Recognition of ribosomal protein uL23 by an antibody Fv

A surface that mixes hydrocarbon with charge poses a problem for any binder, because burying the nonpolar groups also strips water from their charged neighbors. The site considered here, on large ribosomal subunit protein uL23 from the Terrabacteria group, was such a surface. It combined a strand bearing basic residues, several aliphatic and aromatic side chains, and a C-terminal stretch in which glutamates were interspersed with hydrophobic residues.

Target sequence: MEARDILKRPVITELSSEQMAEQKYTFEVDTRANKTEVKNAVETIFGVKVEKVNIMNYKGKKKRVGRYTGLTNKRRKAVVTLAEGEIELFEM

Starting antibody Fv: VH: EVQLVQSGGGLVQPGRSLRLSCTASGFTRPAKLISWVRQAPGKGLEWVGFIRNKAYGYTTEYAASVKGRFTISRDDSKSIAYLQMNSLKTEDTAVYYCTRTVRLEEYWGQGTLVTVSS VL: DVVMTQSPLSLPVTPGEPASISCRSSQSVVSSKGNDRLDWYLQKPGQSPQLLIYLASFLASGVPDRFSGSGSGTDFTLKISRVEAEDVGVYYCMQSVQSKPPTFGPGTKVDIK

This is the structural model for those sequences.
Amino acid sequence: MEARDILKRPVITELSSEQMAEQKYTFEVDTRANKTEVKNAVETIFGVKVEKVNIMNYKGKKKRVGRYTGLTNKRRKAVVTLAEGEIELFEM
Amino acid sequence: EVQLVQSGGGLVQPGRSLRLSCTASGFTRPAKLISWVRQAPGKGLEWVGFIRNKAYGYTTEYAASVKGRFTISRDDSKSIAYLQMNSLKTEDTAVYYCTRTVRLEEYWGQGTLVTVSS
Amino acid sequence: DVVMTQSPLSLPVTPGEPASISCRSSQSVVSSKGNDRLDWYLQKPGQSPQLLIYLASFLASGVPDRFSGSGSGTDFTLKISRVEAEDVGVYYCMQSVQSKPPTFGPGTKVDIK
């Protein structure tokens, strides 16, 4: 799986914004991505060195549409801790 | 709350000067890149220029259409960026946006109208 | 300068249907790292532009999954899988290849039929 297929988007919340000061970055990733694939993708795309990756899985929520009940889409998030460097959206 | 608030626009005659300001609040880190983008009435977006941060020596780049007439500067202690526009032409009439790139986000000001007309 | 073009320039849509916008650059927008330095912006009526997609396919924070970007080199596509009323506005591609002035495409106005 290519690096650009593994990382979907950054996740920006009050918590994740605070964590960036500690070199921790949260991304939504492909639901099949493992820690090694996420680490390699982040290092390749952003030119940084990753210390560790923590994976979090989110189940779909129950949602009612008319008489039908279903689940919203599953999501996988990764918190990436850098050994060195910073992640920026734009290269200088 | 993170905000970029712009000021300094208005109506001026050709050949005159204006300085636009872009004040940031609620940011915890200096921007690596501050850019100006303009949009003539009813037209598309045009990049004007940008200024890099202190680590990159505050270097600037400009579009050919404004090079030599416009100057971008920043005062990080006040969280303000400036666009000095000299020798204004009617084709400089536009809404001017400032932008800040910080980490994983890009922020835009509300826009400031500059009208250059006789 | 790198000249950016877009097709179509006007795109009337029906809500719930897909939409597709093409962007082409006069030169490769691939950086020395091998990444496509191609971004997409949306300007909704009366608003400032907002970043939707960067590096050709990487969604900005908070952008819905119905948006996607693809392509490489000089040819790029933005797709909306199911258009919603809030997606109305003008879509711009922009290249930001290092050492060159950033340039925008002319924009594609997406509007409800």
């Amino acid at each position: 799986m290519e690096a650009r297929d593994i990382l979907k988007r950054p996740v920006i919340t009050e918590l994740s914004s605070e964590q960036m000061a500690e070199q921790k970055y949260t991304f939504e990733v492909d639901t099949r991505a493992n820690k090694t694939e996420v680490k390699n993708a982040v290092e390749t795309i952003f030119g940084v060195k990753v210390e560790k990756v923590n994976i979090m899985n989110y189940k779909g929520k129950k949602k009612r549409v008319g008489r039908y009940t279903g689940l919203t889409n599953k999501r996988r998030k990764a918190v990436v801790t850098l050994a060195e460097g910073e992640i920026e959206l734009f290269e200088m | 709350e993170v905000q970029l608030v712009q000021s300094g626009g208005g109506l001026v005659q050709p050949g005159r000067s204006l300085r636009l300001s872009c004040t940031a609040s609620g940011f915890t880190r200096p921007a690596k890149l501050i850019s100006w983008v303009r949009q003539a009435p009813g037209k598309g977006l045009e990049w004007v220029g940008f200024i890099r941060n202190k680590a990159y020596g505050y270097t600037t780049e400009y579009a050919a259409s404004v090079k030599g007439r416009f100057t971008i500067s920043r005062d990080d202690s006040k969280s303000i960026a400036y666009l000095q526009m000299n020798s204004l032409k009617t084709e400089d009439t536009a809404v001017y946006y400032c932008t800040r790139t910080v980490r994983l986000e890009e922020y835009w000001g509300q826009g400031t109208l500059v009208t250059v007309s006789s | 300068d790198v000249v950016m073009t877009q097709s179509p320039l006007s795109l009337p849509v029906t809500p719930g249907e897909p939409a597709s916008i093409s962007c082409r650059s006069s030169q490769s927008v691939v950086s020395s790292k091998g990444n496509d330095r191609l971004d997409w912006y949306l300007q909704k009526p009366g608003q400032s532009p907002q970043l939707l997609i960067y590096l050709a396919s990487f969604l900005a924070s908070g952008v819905p999954d119905r948006f996607s970007g693809s392509g490489s080199g000089t040819d790029f596509t933005l797709k909306i899988s199911r258009v919603e009323a809030e997606d109305v506005g003008v879509y711009y591609c922009m290249q930001s290849v290092q050492s060159k002035p950033p340039t925008f495409g002319p924009g594609t106005k997406v509007d409800i039929k």

All structures and binding outcomes were computed rather than measured. Binder residues carry the prefix HC (heavy chain) or LC (light chain), target residues carry none, and numbering is sequential along each chain. Each variant was made from, and compared with, the best design so far, called the incumbent.

(1) LC N35V replaced a CDR-L1 asparagine that only grazed Ile45 and Glu91. The modelled interface deteriorated. The valine lay against Phe46 and Glu88 in a shifted pose, in which HC Arg29 exchanged Glu86 for Glu14 as its salt-bridge partner and HC Arg103 left Met20. A nonpolar, β-branched residue apparently fitted here only at a cost elsewhere.

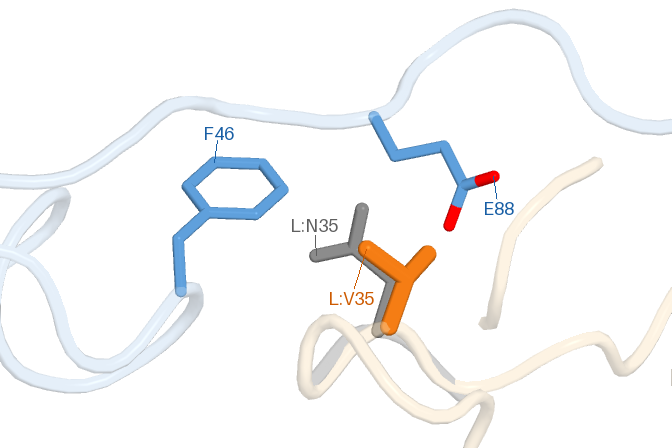
LC N35V with Phe46 and Glu88, the old binder overlaid on the new pose (old side chain gray, new orange, target residues blue). Throughout, dashed lines are the polar contacts of just the one model drawn; a bond that most other predictions lack is treated as absent in the text.

(2) HC V102R put a long cation at a CDR-H3 position that had marginal contact with Glu88. Predicted affinity was essentially unchanged, and the incumbent stayed. The arginine merely brushed Ser17 and formed no salt bridge, suggesting that neither side chain contributed much.

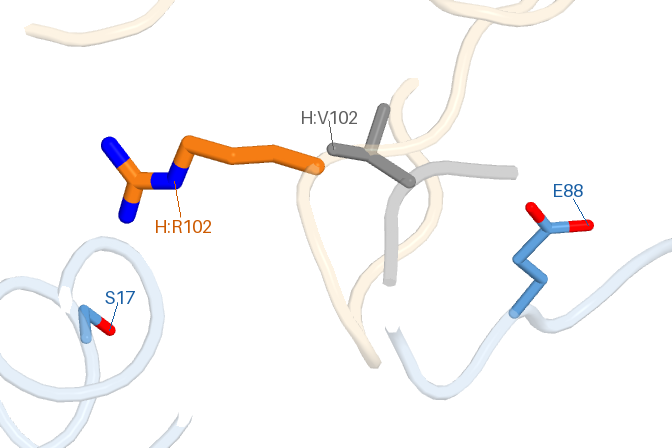
HC V102R with Ser17 and Glu88.

(3) LC K33Y exchanged a CDR-L1 lysine that rested against Glu91 and formed a salt bridge with it. The variant was a poorer predicted binder. It could not be placed reliably on the target, so its contacts were unknown, but loss of the charge pair was a plausible cause.

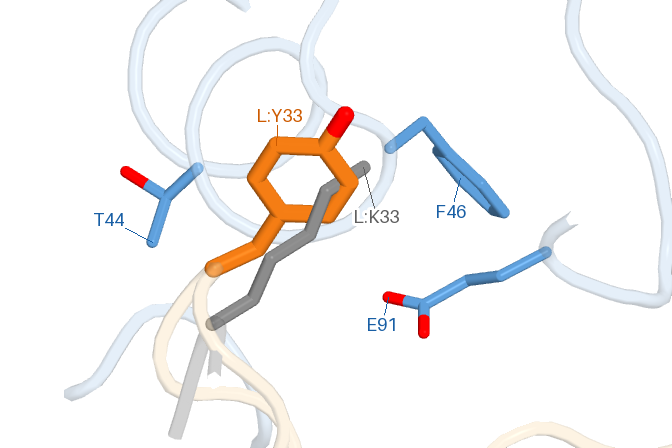
LC K33Y with Thr44, Phe46 and Glu91.

(4) HC L104D introduced a carboxylate where a CDR-H3 leucine had nestled among Pro10, Met20, Tyr25 and Ile87. Predicted affinity decreased sharply, and no dependable pose emerged. Aspartate is costly to dehydrate, and this largely nonpolar pocket probably offered nothing in compensation.

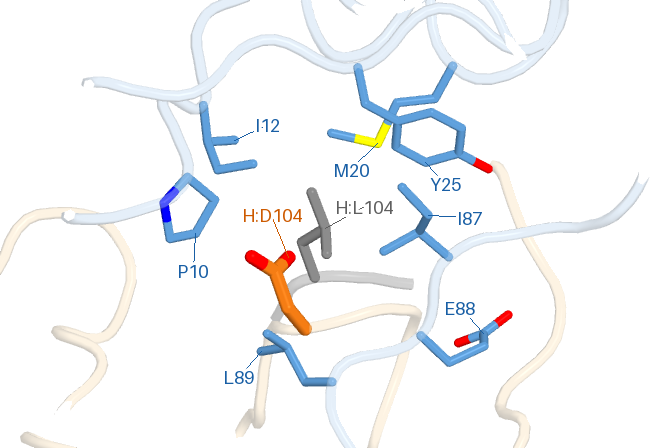
HC L104D overlaid on the earlier pose, with Pro10, Met20, Tyr25 and Ile87.

(5) LC N35I returned to the asparagine at the fringe of Ile45 and Glu91. The calculation strongly disfavored it and gave no trustworthy binding geometry. Together with the valine result, this suggested that the position needed a polar amide or tolerated β-branching poorly.

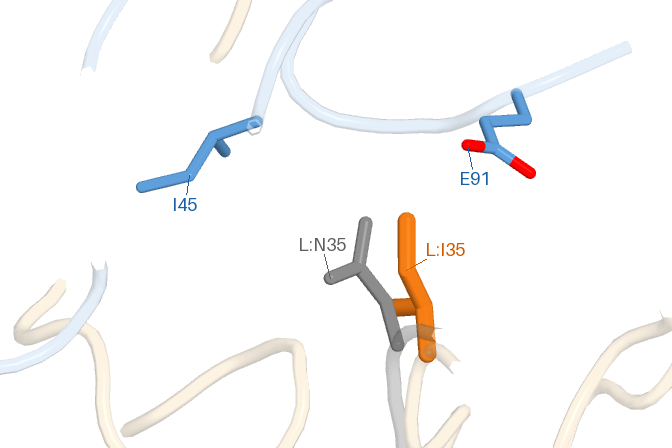
LC N35I overlaid on the earlier pose, with Ile45 and Glu91.

(6) HC R52K in CDR-H2 was combined with LC Q98K in CDR-L3. Both original residues touched Met92, and the glutamine also hydrogen-bonded to its backbone. The modelled interface improved, and the variant became the incumbent. Both lysines preserved those contacts, and LC Lys98 also reached Glu91. Elsewhere, LC Lys33 drew back from Glu91, HC Arg29 lost its salt bridge to Glu86, and HC Arg103 lost a backbone hydrogen bond to Glu88. Added positive charge near the acidic end of the target may have helped, but neither substitution was tested alone.

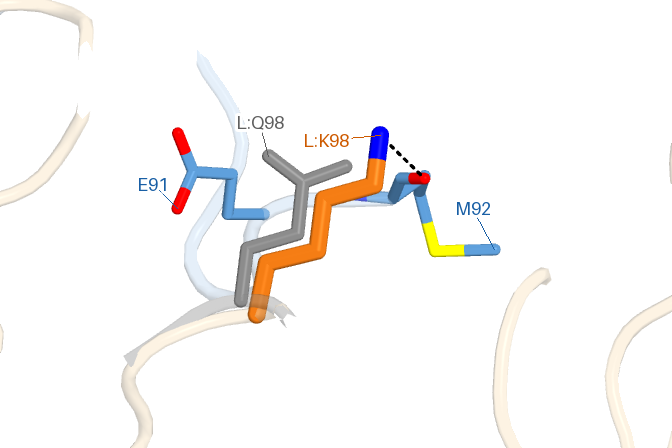
LC Q98K with Glu91 and Met92, the old binder overlaid on the new pose.

(7) LC K33R altered a lysine that by now only skimmed Phe46, Gly47 and Glu91. Predicted affinity increased, and the substitution was carried forward. The arginine packed against Phe46 and Glu91 and restored the salt bridge to the latter. Its longer reach and flat guanidinium group probably let it engage the aromatic ring and the carboxylate together.

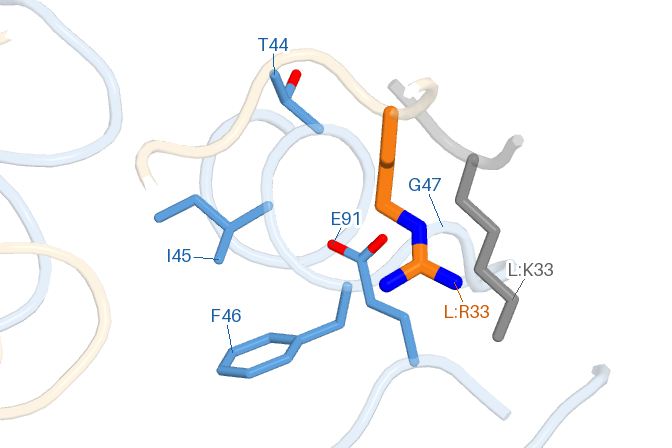
LC K33R with Phe46, Gly47 and Glu91.

(8) HC L33R and LC L59S replaced two leucines. The first, in CDR-H1, lay on Phe90; the second, in CDR-L2, lay on Arg9 and shared a main-chain hydrogen bond with Lys8. The pair was disfavored by the calculation. The serine kept both contacts, while the arginine left Phe90 to form a salt bridge with Glu91 and a hydrogen bond to the Met92 backbone. Other contacts appeared, but HC Lys32 and HC Lys52 lost their packing against Met92, and HC Lys32 its salt bridge to Glu86. This reorganization may have been costly, although the two substitutions could not be judged separately.

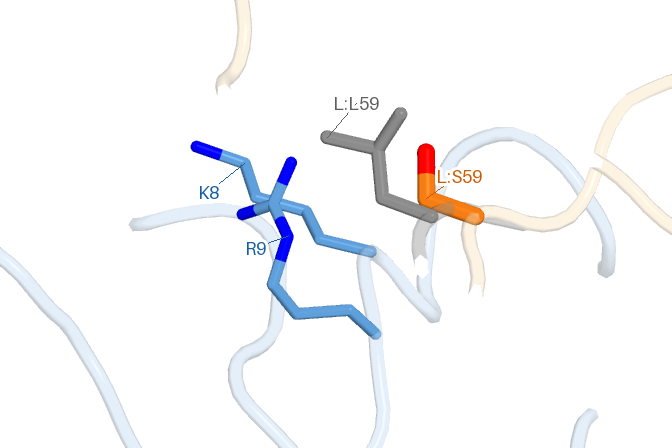
LC L59S with Lys8 and Arg9.

(9) LC R33Y put tyrosine in place of the arginine that spanned Phe46 and Glu91. The result was a much poorer predicted binder, for which no reliable pose was found. As in variant 3, an aromatic ring seemed unable to stand in for a cation beside Glu91.

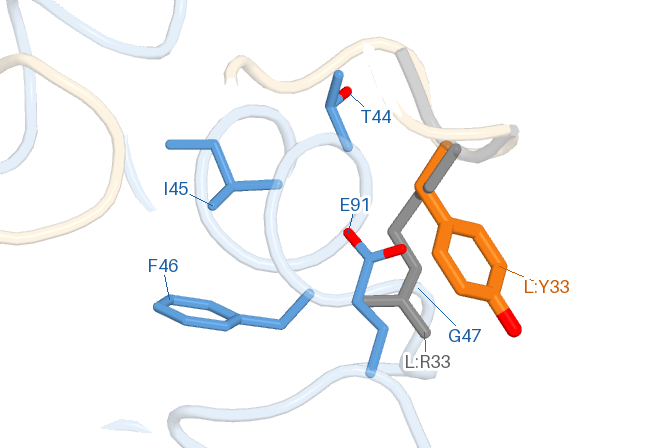
LC R33Y overlaid on the earlier pose, with Phe46 and Glu91.

(10) LC Y54F removed the hydroxyl from a framework tyrosine in contact with Leu89. The calculation favored this variant, which became the incumbent. Phenylalanine retained Leu89 and also met Pro10. The plain ring was presumably easier to bury between these nonpolar residues, having no hydroxyl to desolvate.

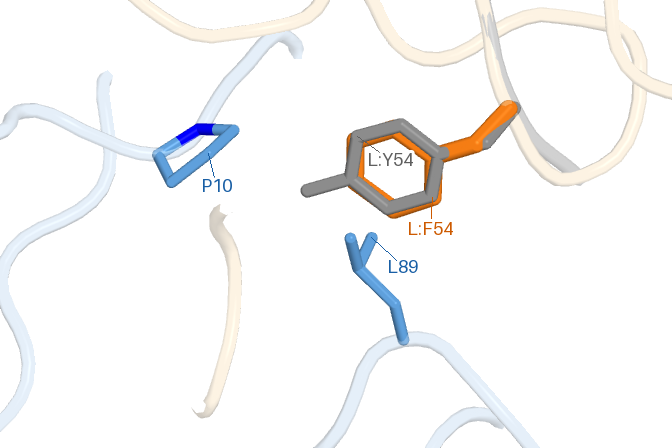
LC Y54F with Pro10 and Leu89.

(11) HC L33M exchanged the leucine on Phe90 for a more flexible residue of similar size. The modelled interface was about as good as before, and leucine was retained. Methionine made the same contact, so either hydrophobic side chain appeared adequate.

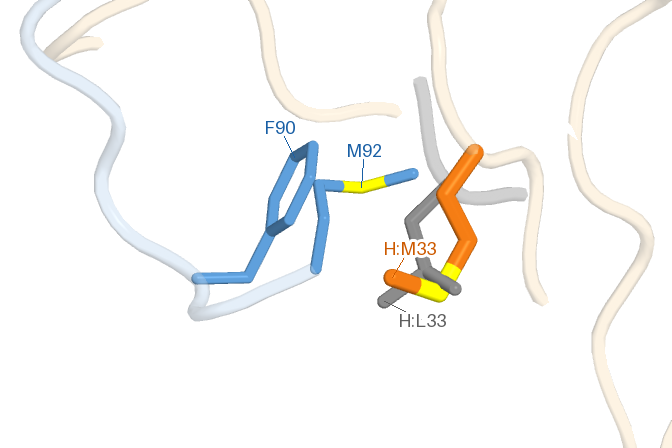
HC L33M with Phe90 and Met92.

(12) HC R103P changed a CDR-H3 arginine that lay against Met20 and hydrogen-bonded to its backbone, while its own main chain bonded to Glu88 and to the Leu89 backbone. Predicted affinity decreased. Proline made only glancing contact with Met20 and Ile87, and those hydrogen bonds disappeared as contacts elsewhere were rearranged. Lacking both an amide hydrogen and a long side chain, proline was probably unable to fill either role.

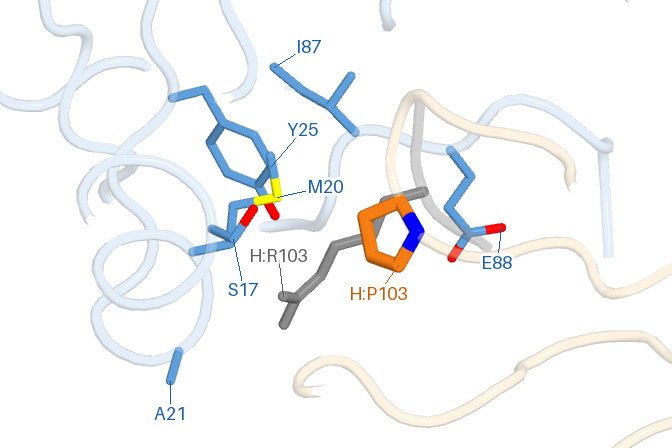
HC R103P with Met20, Ile87 and Glu88.

(13) LC R33I substituted an aliphatic residue for the arginine that touched Phe46 and Gly47 and paired with Glu91. The modelled interface deteriorated markedly. Isoleucine kept only Phe46, and Glu91 also lost its hydrogen bond from LC Ser31 and its contact with LC Arg37. The cation thus appeared to hold Glu91 where the rest of CDR-L1 could engage it.

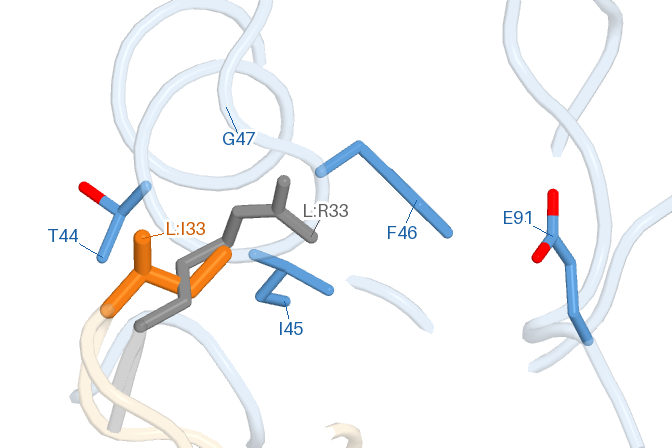
LC R33I with Phe46, Gly47 and Glu91.

(14) LC L55T altered a CDR-L2 leucine that scarcely reached Ile45 and Phe46. This gave a poorer predicted binder. Threonine was equally peripheral, so the local contacts did not explain the result. The effect may have been indirect, since several HC contacts changed, with HC Arg29 releasing Glu86 and HC Phe50 replacing HC Thr101 on Phe90.

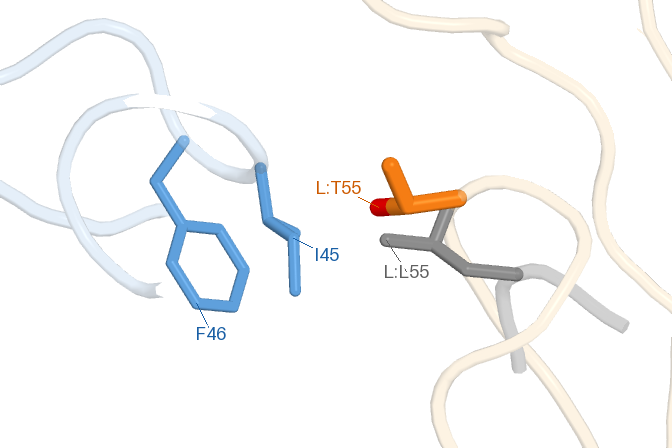
LC L55T with Ile45 and Phe46.

(15) LC F58I replaced a CDR-L2 phenylalanine that leaned on Arg4, Leu7 and Ile45. Predicted affinity increased, and the variant took over as incumbent. Isoleucine made only light contact along Leu7 to Pro10, while nearby LC Ser61 gained packing against Pro10. The smaller residue may have let the loop settle along the target strand, although the contacts alone did not clearly account for the gain.

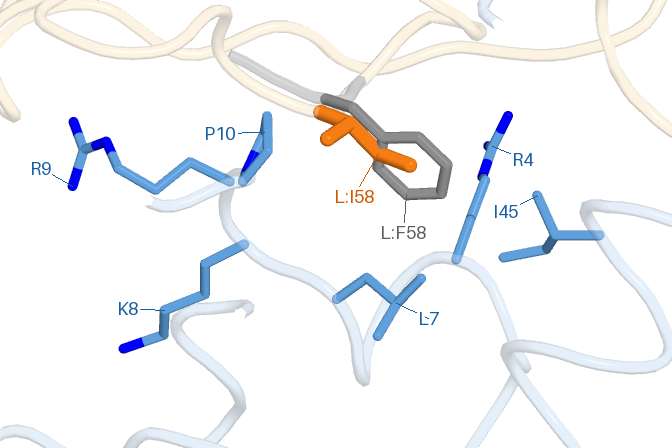
LC F58I with Arg4, Leu7, Pro10 and Ile45.

(16) LC F54Y and LC K98N were made together, at the ring touching Pro10 and Leu89 and at the lysine that held Met92 by packing and a hydrogen bond. The calculation disfavored the combination. Tyrosine kept both neighbors, whereas asparagine lost the hydrogen bond and hardly reached Phe90, Glu91 or Met92. Variant 10 suggested a penalty for the hydroxyl, and the shorter, neutral residue at LC position 98 may have added to it.

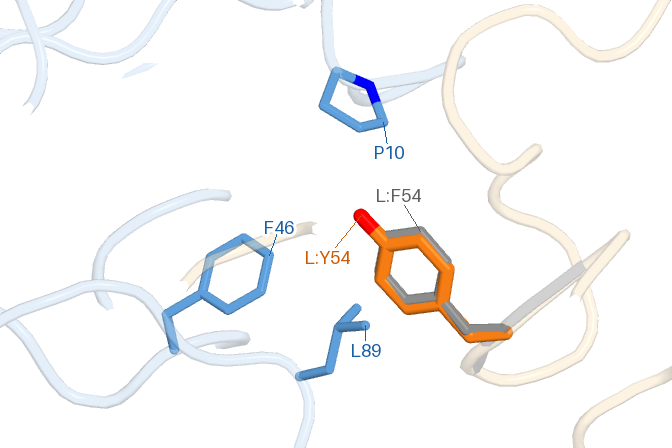
LC F54Y with Pro10, Phe46 and Leu89.

(17) HC R103E was paired with LC F54Y. The arginine had touched Met20 and bonded through its main chain to Glu88 and Leu89, and the phenylalanine had contacted Pro10 and Leu89. The modelled interface deteriorated. Tyrosine again kept its contacts, and glutamate still met Met20, but both main-chain bonds were lost. Repulsion from the acidic C-terminal stretch was plausible, though it could not be separated from the effect of the hydroxyl.

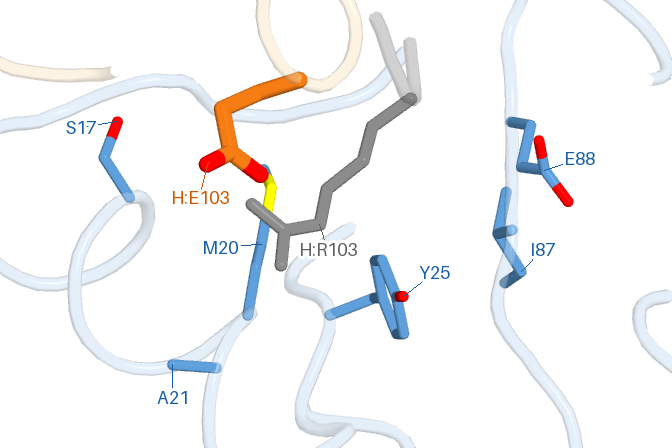
HC R103E with Met20, Ile87 and Glu88.

(18) HC L104N placed a neutral amide at the leucine now surrounded by Pro10, Tyr25, Phe27, Phe46 and Ile87. The variant was a far poorer predicted binder. Asparagine left this pocket for Leu89, and LC Ser31 and LC Arg33 lost contacts with Glu91. Since aspartate had fared similarly, lost hydrophobic burial was a likelier common cause than charge alone.

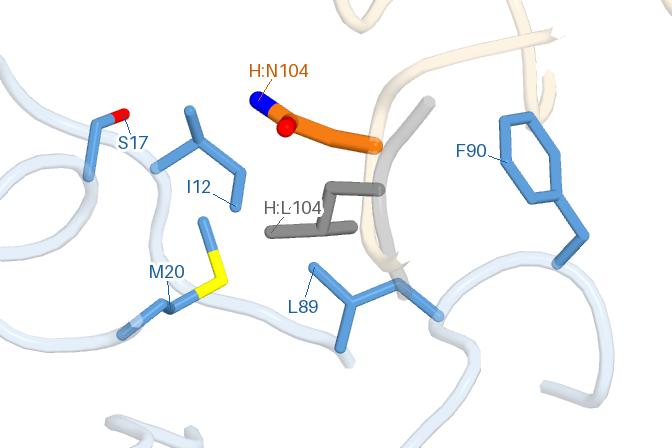
HC L104N with Met20, Leu89 and Phe90, the old binder overlaid on the new pose.

The best design overall was variant 15, which carried HC R52K together with LC K33R, Y54F, F58I and Q98K. It was a far better predicted binder than the starting Fv, and its interface was modelled with confidence.

Final sequence: VH: EVQLVQSGGGLVQPGRSLRLSCTASGFTRPAKLISWVRQAPGKGLEWVGFIKNKAYGYTTEYAASVKGRFTISRDDSKSIAYLQMNSLKTEDTAVYYCTRTVRLEEYWGQGTLVTVSS VL: DVVMTQSPLSLPVTPGEPASISCRSSQSVVSSRGNDRLDWYLQKPGQSPQLLIFLASILASGVPDRFSGSGSGTDFTLKISRVEAEDVGVYYCMQSVKSKPPTFGPGTKVDIK

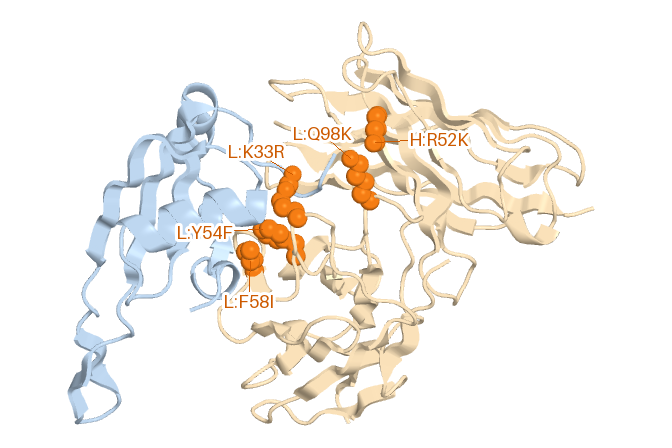
The final complex, with the target pale blue, the binder pale orange and side chains that differ from the start as orange spheres.

The predictions favored a hydrophobic center bordered by cations. At the center, HC Leu104 filled the pocket around Pro10, Tyr25 and Ile87, and LC Phe54 covered Pro10 and Leu89, preferably without a hydroxyl. HC Arg103 held Glu88 and Leu89 through its main chain, and either leucine or methionine at HC position 33 served Phe90. At the acidic border, the calculation preferred arginine at LC position 33 for Glu91 and, as a pair, lysines at HC position 52 and LC position 98 around Met92. Beside the target's basic strand, isoleucine was favored over phenylalanine at LC position 58.

The changes to avoid, by the same predictions, were above all polar residues at HC position 104, uncharged residues at LC position 33 and β-branched hydrophobic residues in place of LC Asn35, which in the final model hydrogen-bonded to Glu91 and the Ile45 backbone. Proline at HC position 103 and threonine at LC position 55 were also disfavored.